The target is an alkyl sulfatase C-terminal domain-containing protein from Gammaproteobacteria.

Target sequence: MKNVLLKTPVHNFFENMSVSLNGIKAEGEFLTIKVNFTDLQHQYLLTLENSVLRHQTANEATQAGTTINITQSLFIDLIVGEAGLKETLFGDELNIEGSKLDLLTFFSLLDKPKGTFNIVTP

Starting binder sequence: SEEAEYYLFKNKKLAKELEEPDEDNIERKIDIFIVLFVYLYERGDEEGLENLYKAMKRFKKKVEELKENQ

This is the structural model for those sequences.
Amino acid sequence: MKNVLLKTPVHNFFENMSVSLNGIKAEGEFLTIKVNFTDLQHQYLLTLENSVLRHQTANEATQAGTTINITQSLFIDLIVGEAGLKETLFGDELNIEGSKLDLLTFFSLLDKPKGTFNIVTP
Amino acid sequence: SEEAEYYLFKNKKLAKELEEPDEDNIERKIDIFIVLFVYLYERGDEEGLENLYKAMKRFKKKVEELKENQ
Repeated sequence: MKNVLLKTPVHNFFENMSVSLNGIKAEGEFLTIKVNFTDLQHQYLLTLENSVLRHQTANEATQAGTTINITQSLFIDLIVGEAGLKETLFGDELNIEGSKLDLLTFFSLLDKPKGTFNIVTP
Repeated sequence: SEEAEYYLFKNKKLAKELEEPDEDNIERKIDIFIVLFVYLYERGDEEGLENLYKAMKRFKKKVEELKENQ
């Protein structure tokens, strides 16, 4: 499972997040989150606005309210449940710059999958 | 502890205190929100997560108001 997910284009995971967004709950929220995959040297910008979650490529100069520095390996481990959320958030393998509260708000707006892995579904 | 923070959050008076930031406790209260989120998420407490979300929105707005007055 993890080896297949490591070869999956990263934008597919962000598209699955967009599908999981609770649009009613997200009304009036504005968030920008930069995701820096430190092992890939690739950056993405997530923008939540008008009840829509969008993603795009970013660079080192891109500004956001929150920046997450994480390896792709750890990102996948969190998605598949191989890494503990508490240990990751309070550990030193994940670095969060800017608003941690915006990051929690973002996760609070995603609906929980009902027994399926949305990320592996086309 | 996570369990202690959970019981404090369920107490309406103490939950309201969590929403009220001071300059001296903003980061500490953010850490409490993180602990509560993880605890509620792992237990599938959807009502708790909804209530936490509402509390975080109020807290965030009040933090912004404090920073504007500085």

All structures and binding effects here, however plausible, are computed predictions rather than measurements.

## Mutant 1

Binder I30 grazes target K100 and L101, and binder K57 forms a salt bridge with target E29. Could I30L/K57F give the binder a tighter hold?

No, a looser hold is predicted. The binder shifts pose, with L30 against target K100, L101 and L104, and F57 without a steady partner. Losing the charge pair may outweigh the added packing.

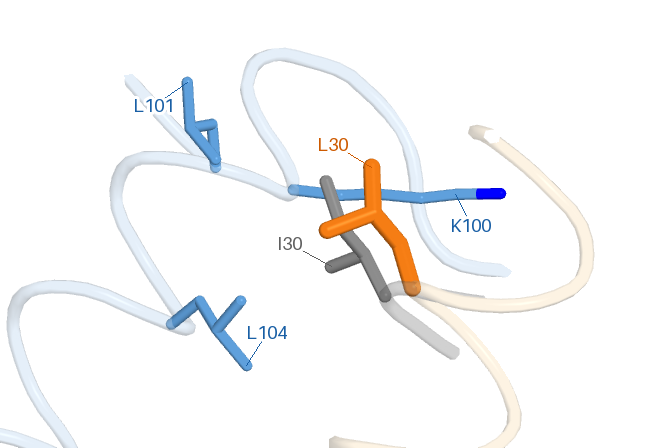
I30L near target K100, L101 and L104, with the old binder overlaid on the new pose (old side chain gray, new orange, target residues blue). Each close-up shows one of several predicted models, with close polar atoms joined by dashes; some don't hold up in repeat predictions, and the text doesn't count them.

## Mutant 2

Binder E2 forms a salt bridge with target K86, while I30 skims target K100 and L101. What does E2G/I30S do to binding?

Little, by prediction, so the parent sequence stays. G2 loses contact, S30 meets target L101, and binder E27 and D31 pair with target K100. These new salt bridges may offset the lost one.

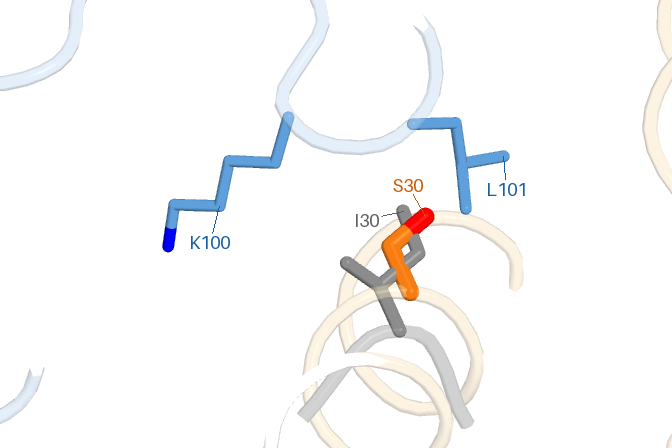
I30S beside target K100 and L101.

## Mutant 3

Does E2R/I30M, replacing the same partners of target K86, K100 and L101, favour binding or disfavour it?

The prediction disfavours it. M30 packs against target K100 and L101, but R2 only brushes target F90. Arginine cannot pair with lysine, and here no new salt bridge appears to compensate.

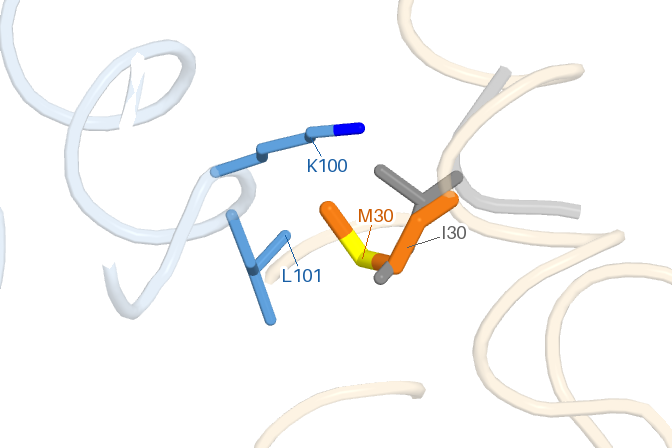
I30M beside target K100 and L101.

## Mutant 4

Binder D31 lightly touches target F90 and K100, and F37 rests on target L104 and F107. Could D31V/F37E tighten the hold?

No, the modelled hold loosens. In a changed pose, V31 meets target T88, L89 and L94, while E37 only grazes target F107, S108 and L110. A carboxylate probably suits this hydrophobic patch poorly.

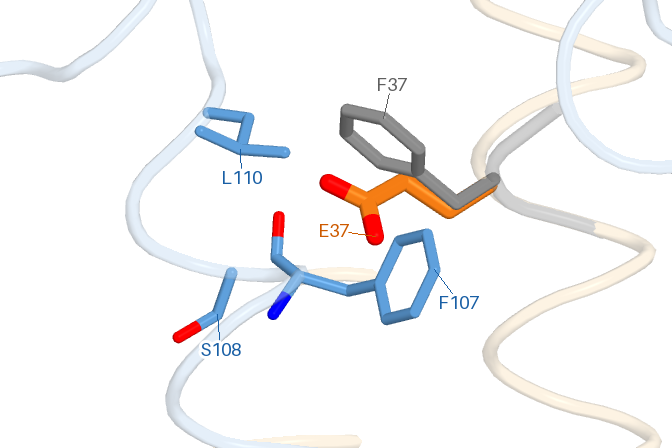
F37E near target F107, S108 and L110, with the old binder overlaid on the new pose.

## Mutant 5

Binder F37 lies against target L104 and F107, and Y41 just reaches target K112. How does F37W/Y41W affect binding?

It improves predicted binding, and this mutant becomes the parent sequence. W37 keeps both partners, while W41 packs against target D111 and K112, its backbone hydrogen-bonding to K112. The larger rings plausibly cover more surface, though their separate shares are unclear.

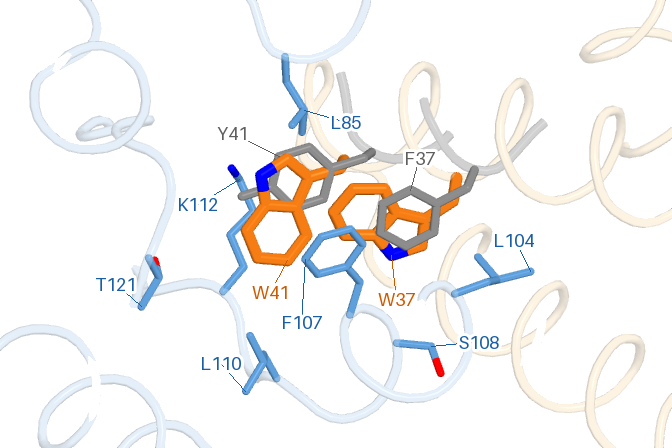
F37W/Y41W among target L85, L104, F107, L110 and K112.

## Mutant 6

Binder E2 now only brushes target K86, while K57 pairs with target E29. Does E2A/K57P favour binding or disfavour it?

It is predicted to disfavour it strongly. Neither new residue keeps a steady contact, and binder W41 loses its hydrogen bond. Proline removes the salt bridge and probably distorts the binder's fourth helix.

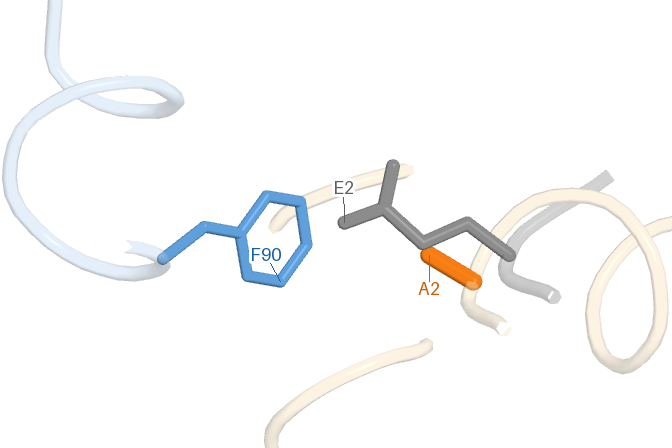
E2A near target F90, with the old binder overlaid on the new pose.

## Mutant 7

Binder E2 and E42 make glancing contact with target K86 and L85, respectively. Could E2D/E42S strengthen the hold?

No, a weaker hold is expected. The binder repositions: D2 skims target A83 and G84, and S42 meets target F13, I79 and F117, hydrogen-bonding to the I79 backbone. These contacts do not explain the decline.

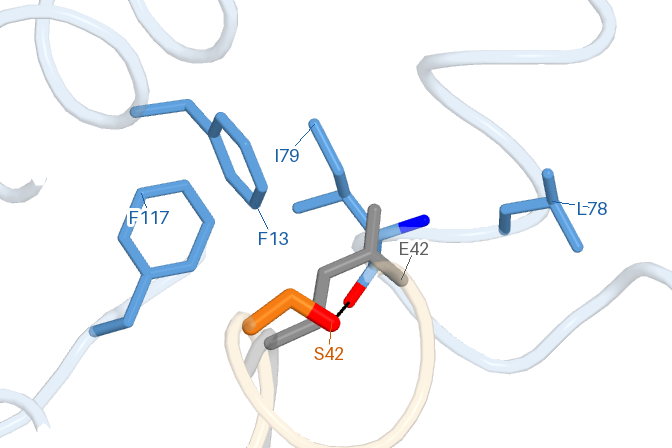
E42S near target F13, I79 and F117, with the old binder overlaid on the new pose.

## Mutant 8

Binder I30 sits against target K100 and L101. Binder K60 pairs with target E29, packs against L101 and hydrogen-bonds to T105. What does I30L/K60I do to binding?

It severely impairs predicted binding. The pose changes, and although L30 adds target L104, I60 only grazes target L101 and L104. Isoleucine cannot make lysine's polar contacts, a likely cost.

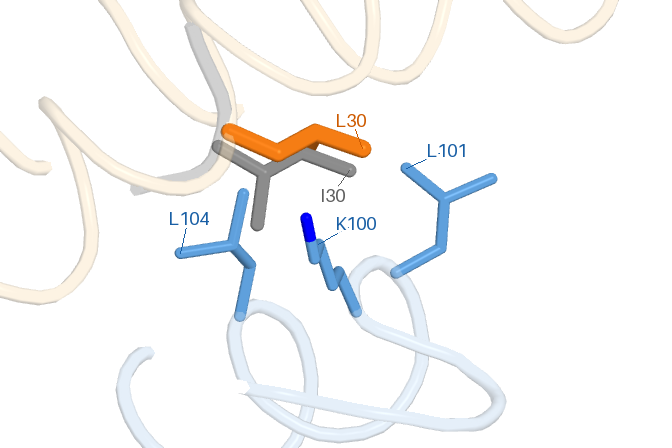
I30L near target K100, L101 and L104, with the old binder overlaid on the new pose.

## Mutant 9

Binder V35 touches target F90, and V38 touches target K86. Does V35Y/V38A favour binding or disfavour it?

The prediction favours it, making this the new parent sequence. Y35 spans target K86 and F90, A38 meets target L85 and K86, and binder E42 hydrogen-bonds to the L85 backbone. Alanine may let the helix settle closer while tyrosine widens the contact.

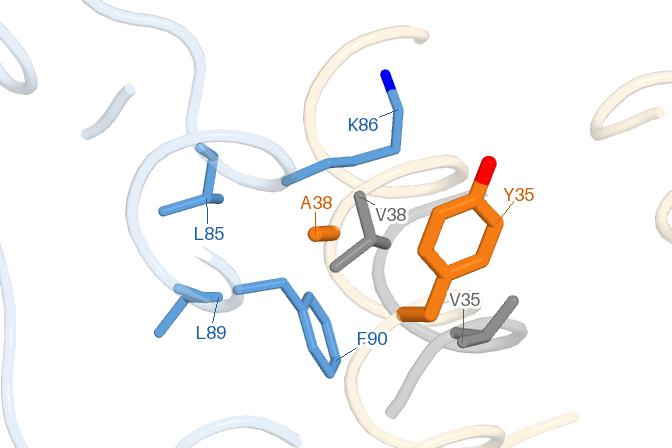
V35Y/V38A beside target L85, K86, L89 and F90.

## Mutant 10

Binder W37 contacts target L85 and F107, hydrogen-bonding to the F107 backbone. Binder W41 contacts target L85, L110, D111, K112 and T121, hydrogen-bonding to the P122 backbone. Could W37F/W41Y tighten the hold?

No, the computed hold is much looser. F37 packs against target L85, L104 and F107, while Y41 keeps only target L85 and K112. Both hydrogen bonds vanish, suggesting that tryptophan offers more than bulk.

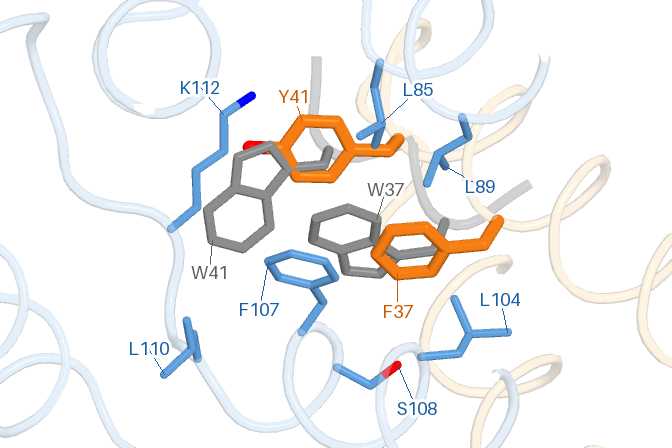
W37F/W41Y among target L85, L104, F107 and K112.

## Mutant 11

Binder Y39 leans on target K86, and K60 engages target E29, L101 and T105. How does Y39V/K60R affect binding?

No clear effect is predicted, and the parent sequence stays. V39 only brushes target K86, but R60 reproduces lysine's contacts, presumably because it is also long and positive.

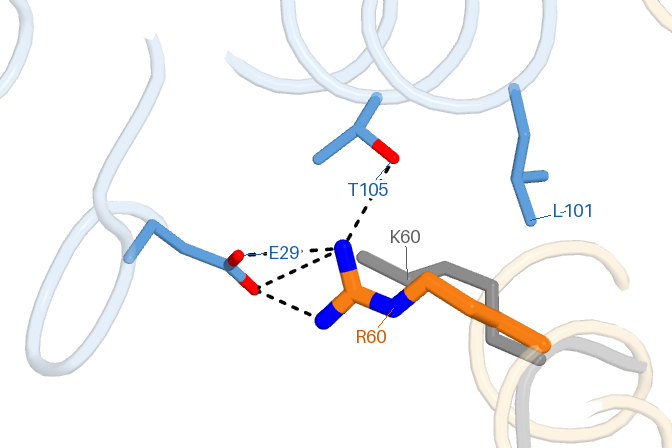
K60R beside target E29, L101 and T105.

## Mutant 12

Binder W37 holds target L85 and F107, while R43 lies near the like charge of target K86. Does W37F/R43N favour binding or disfavour it?

It heavily disfavours modelled binding. N43 makes no steady contact. F37 still packs but cannot donate the hydrogen bond to target F107, and binder W41 loses target L110 and D111. Two large declines sharing W37F point toward that mutation.

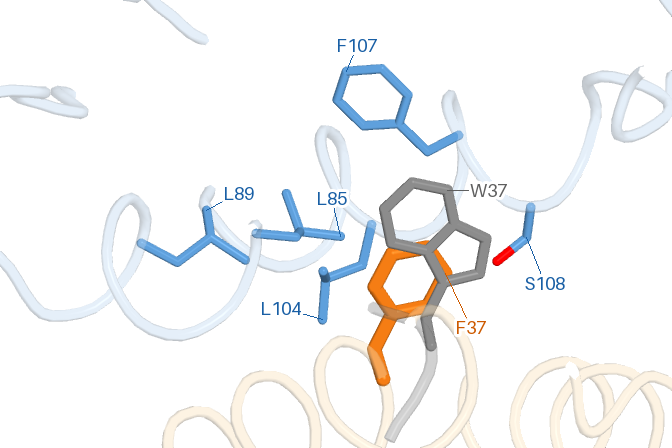
W37F among target L85, L104 and F107.

## Mutant 13

Binder I30 meets target K100 and L101, and K60 meets target E29, L101 and T105. Could I30M/K60Q give a firmer hold?

No, a far weaker hold is predicted. M30 packs against target L101 and L104, while Q60 keeps only L101. The missing positive charge may matter, although the methionine could also contribute.

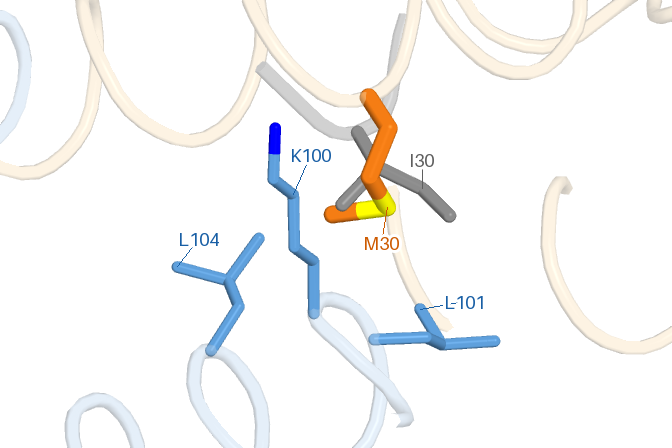
I30M beside target K100, L101 and L104.

## Mutant 14

Binder E2 has no steady partner, while W41 touches target L85, L110 to K112, T121 and P122. What does E2N/W41F do to binding?

Predicted binding hardly changes, and the parent sequence stays. N2 remains unengaged, F41 turns to target F117, and binder E46 meets target K112. This alternative packing may compensate, so tryptophan seems replaceable at 41.

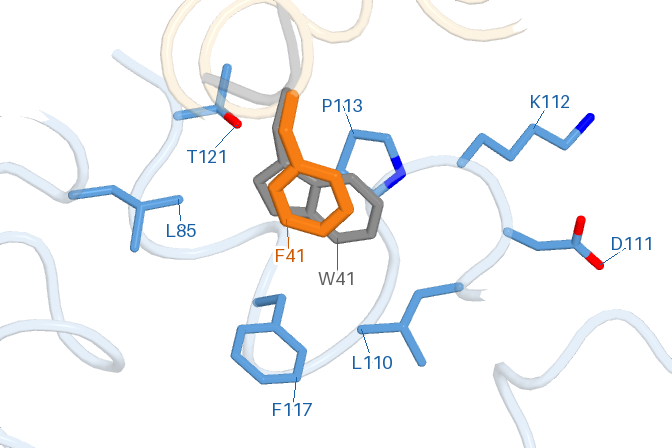
W41F near target L85, K112, F117 and T121.

## Mutant 15

Binder Y35 covers target K86 and F90, and A38 touches target L85 and K86. Does Y35R/A38G favour binding or disfavour it?

The calculation disfavours it. R35 keeps only target F90, and G38 scarcely reaches target K86. Glycine removes a packing methyl group and may loosen the helix, while arginine probably suits a neighbouring lysine poorly.

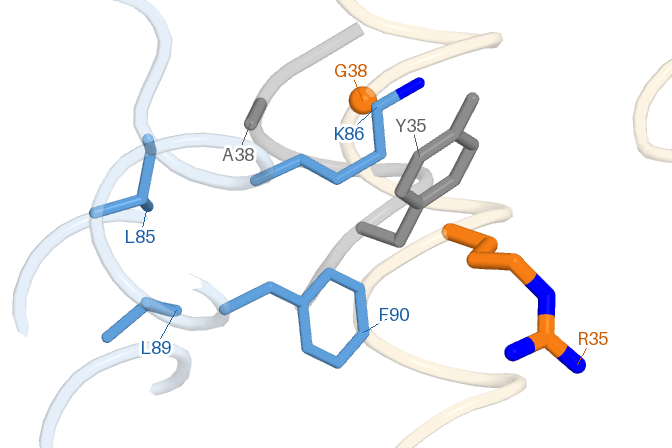
Y35R/A38G beside target L85, K86, L89 and F90.

## Mutant 16

Binder I34 packs against target F90 and L104, and W37 against target L85 and F107. Could I34Y/W37M tighten the hold?

No, the expected hold is far looser. Y34 touches target L89, F90, K100, L104 and F107, hydrogen-bonding to the K100 and L104 backbones. M37 meets target L104 and F107 without tryptophan's hydrogen bond. That loss, or crowding by tyrosine, may outweigh the extra contacts.

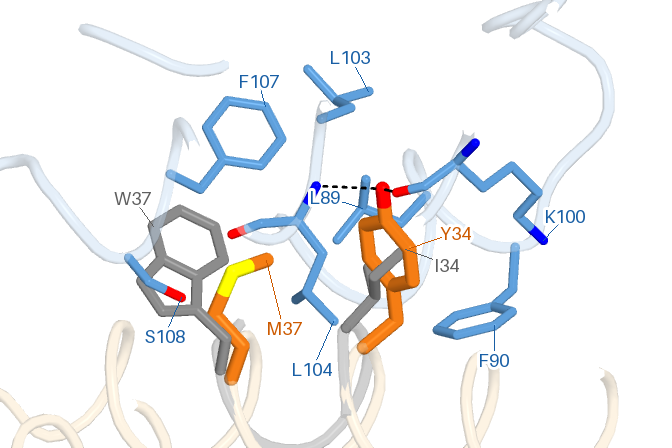
I34Y/W37M among target L89, F90, K100, L104 and F107.

## Mutant 17

Binder E27 has no steady partner. Binder E42, though near the negative target E87, pairs with target K86 and hydrogen-bonds to the L85 backbone. How does E27V/E42L affect binding?

It greatly impairs predicted binding. No reliable placement of the binder emerges, so new contacts are unknown. Leucine's inability to make glutamate's polar bonds is one possible cause.

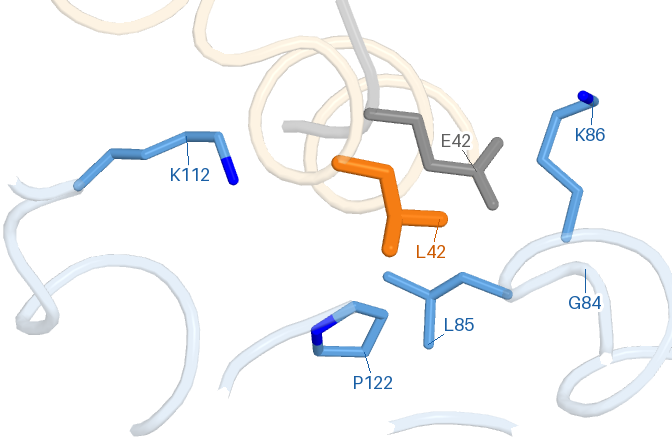
E42L near target L85 and K86, with the mutant overlaid on the parent sequence's pose.

## Mutant 18

Binder G44, in a loop, grazes target K112, and K60 engages target E29, L101 and T105. Does G44A/K60R favour binding or disfavour it?

The prediction strongly disfavours it. The A44 backbone hydrogen-bonds to target K112 and R60 keeps lysine's partners, but binder W37 loses its hydrogen bond. Since K60R was tolerated earlier, the loop may need glycine's flexibility.

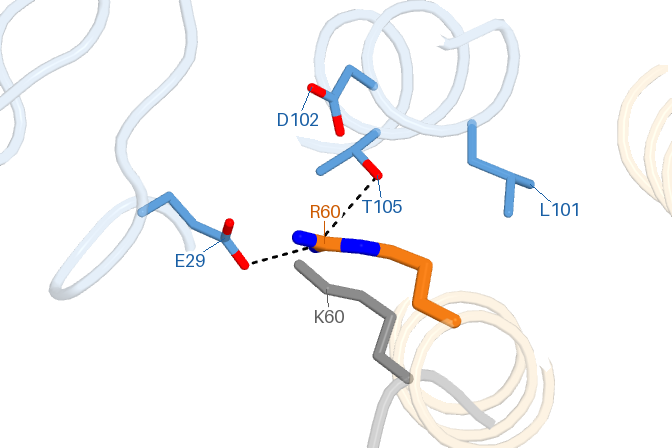
K60R beside target E29, L101 and T105.

## Mutant 19

Binder F33 rests on target L104, and A38 on target L85 and K86. Could F33V/A38V give a tighter hold?

No, the modelled hold is much looser. V33 only skims target L101 and L104. V38 keeps alanine's partners, but binder D31 loses its salt bridge and W37 its hydrogen bond. Valine may be too short at 33 and too bulky at 38.

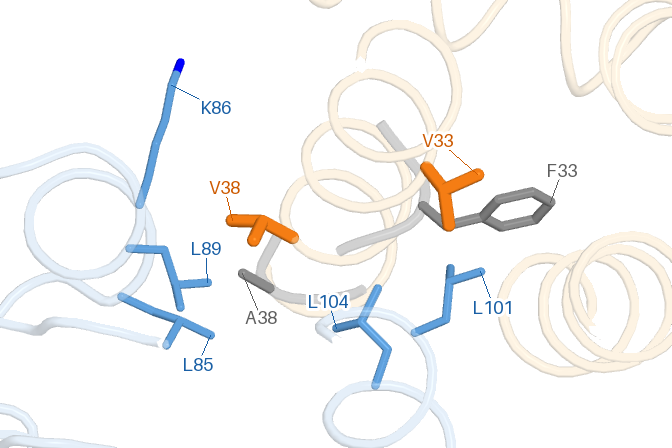
F33V/A38V near target L85, K86, L101 and L104.

## What the target wants

The best design is mutant 9, carrying V35Y/F37W/V38A/Y41W. Its interface is confidently modelled, and its predicted binding is far better than the starting binder's.

Final binder sequence: SEEAEYYLFKNKKLAKELEEPDEDNIERKIDIFIYLWAYLWERGDEEGLENLYKAMKRFKKKVEELKENQ

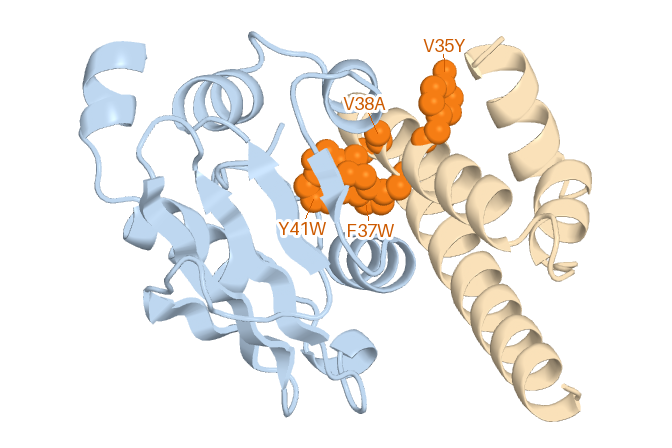
The final complex, with the target pale blue, the binder pale orange and the changed side chains as orange spheres.

The predictions favour a largely hydrophobic third helix against target L85, F90, L104 and F107. On the binder, that means F33 and I34 for packing, tyrosine at 35, a small alanine at 38, and tryptophan at 37 to reach the target F107 backbone. Position 41 suits tryptophan, though phenylalanine is tolerated.

They also favour complementary charges around this core: binder D31 with target K100, E42 with target K86, and K57 and a lysine or arginine at 60 with target E29.

Mutants fare worse in the predictions when they replace binder W37 or G44, remove the charge at 42, 57 or 60, or put leucine or methionine at 30. Because mutations come in pairs, each individual preference remains an inference.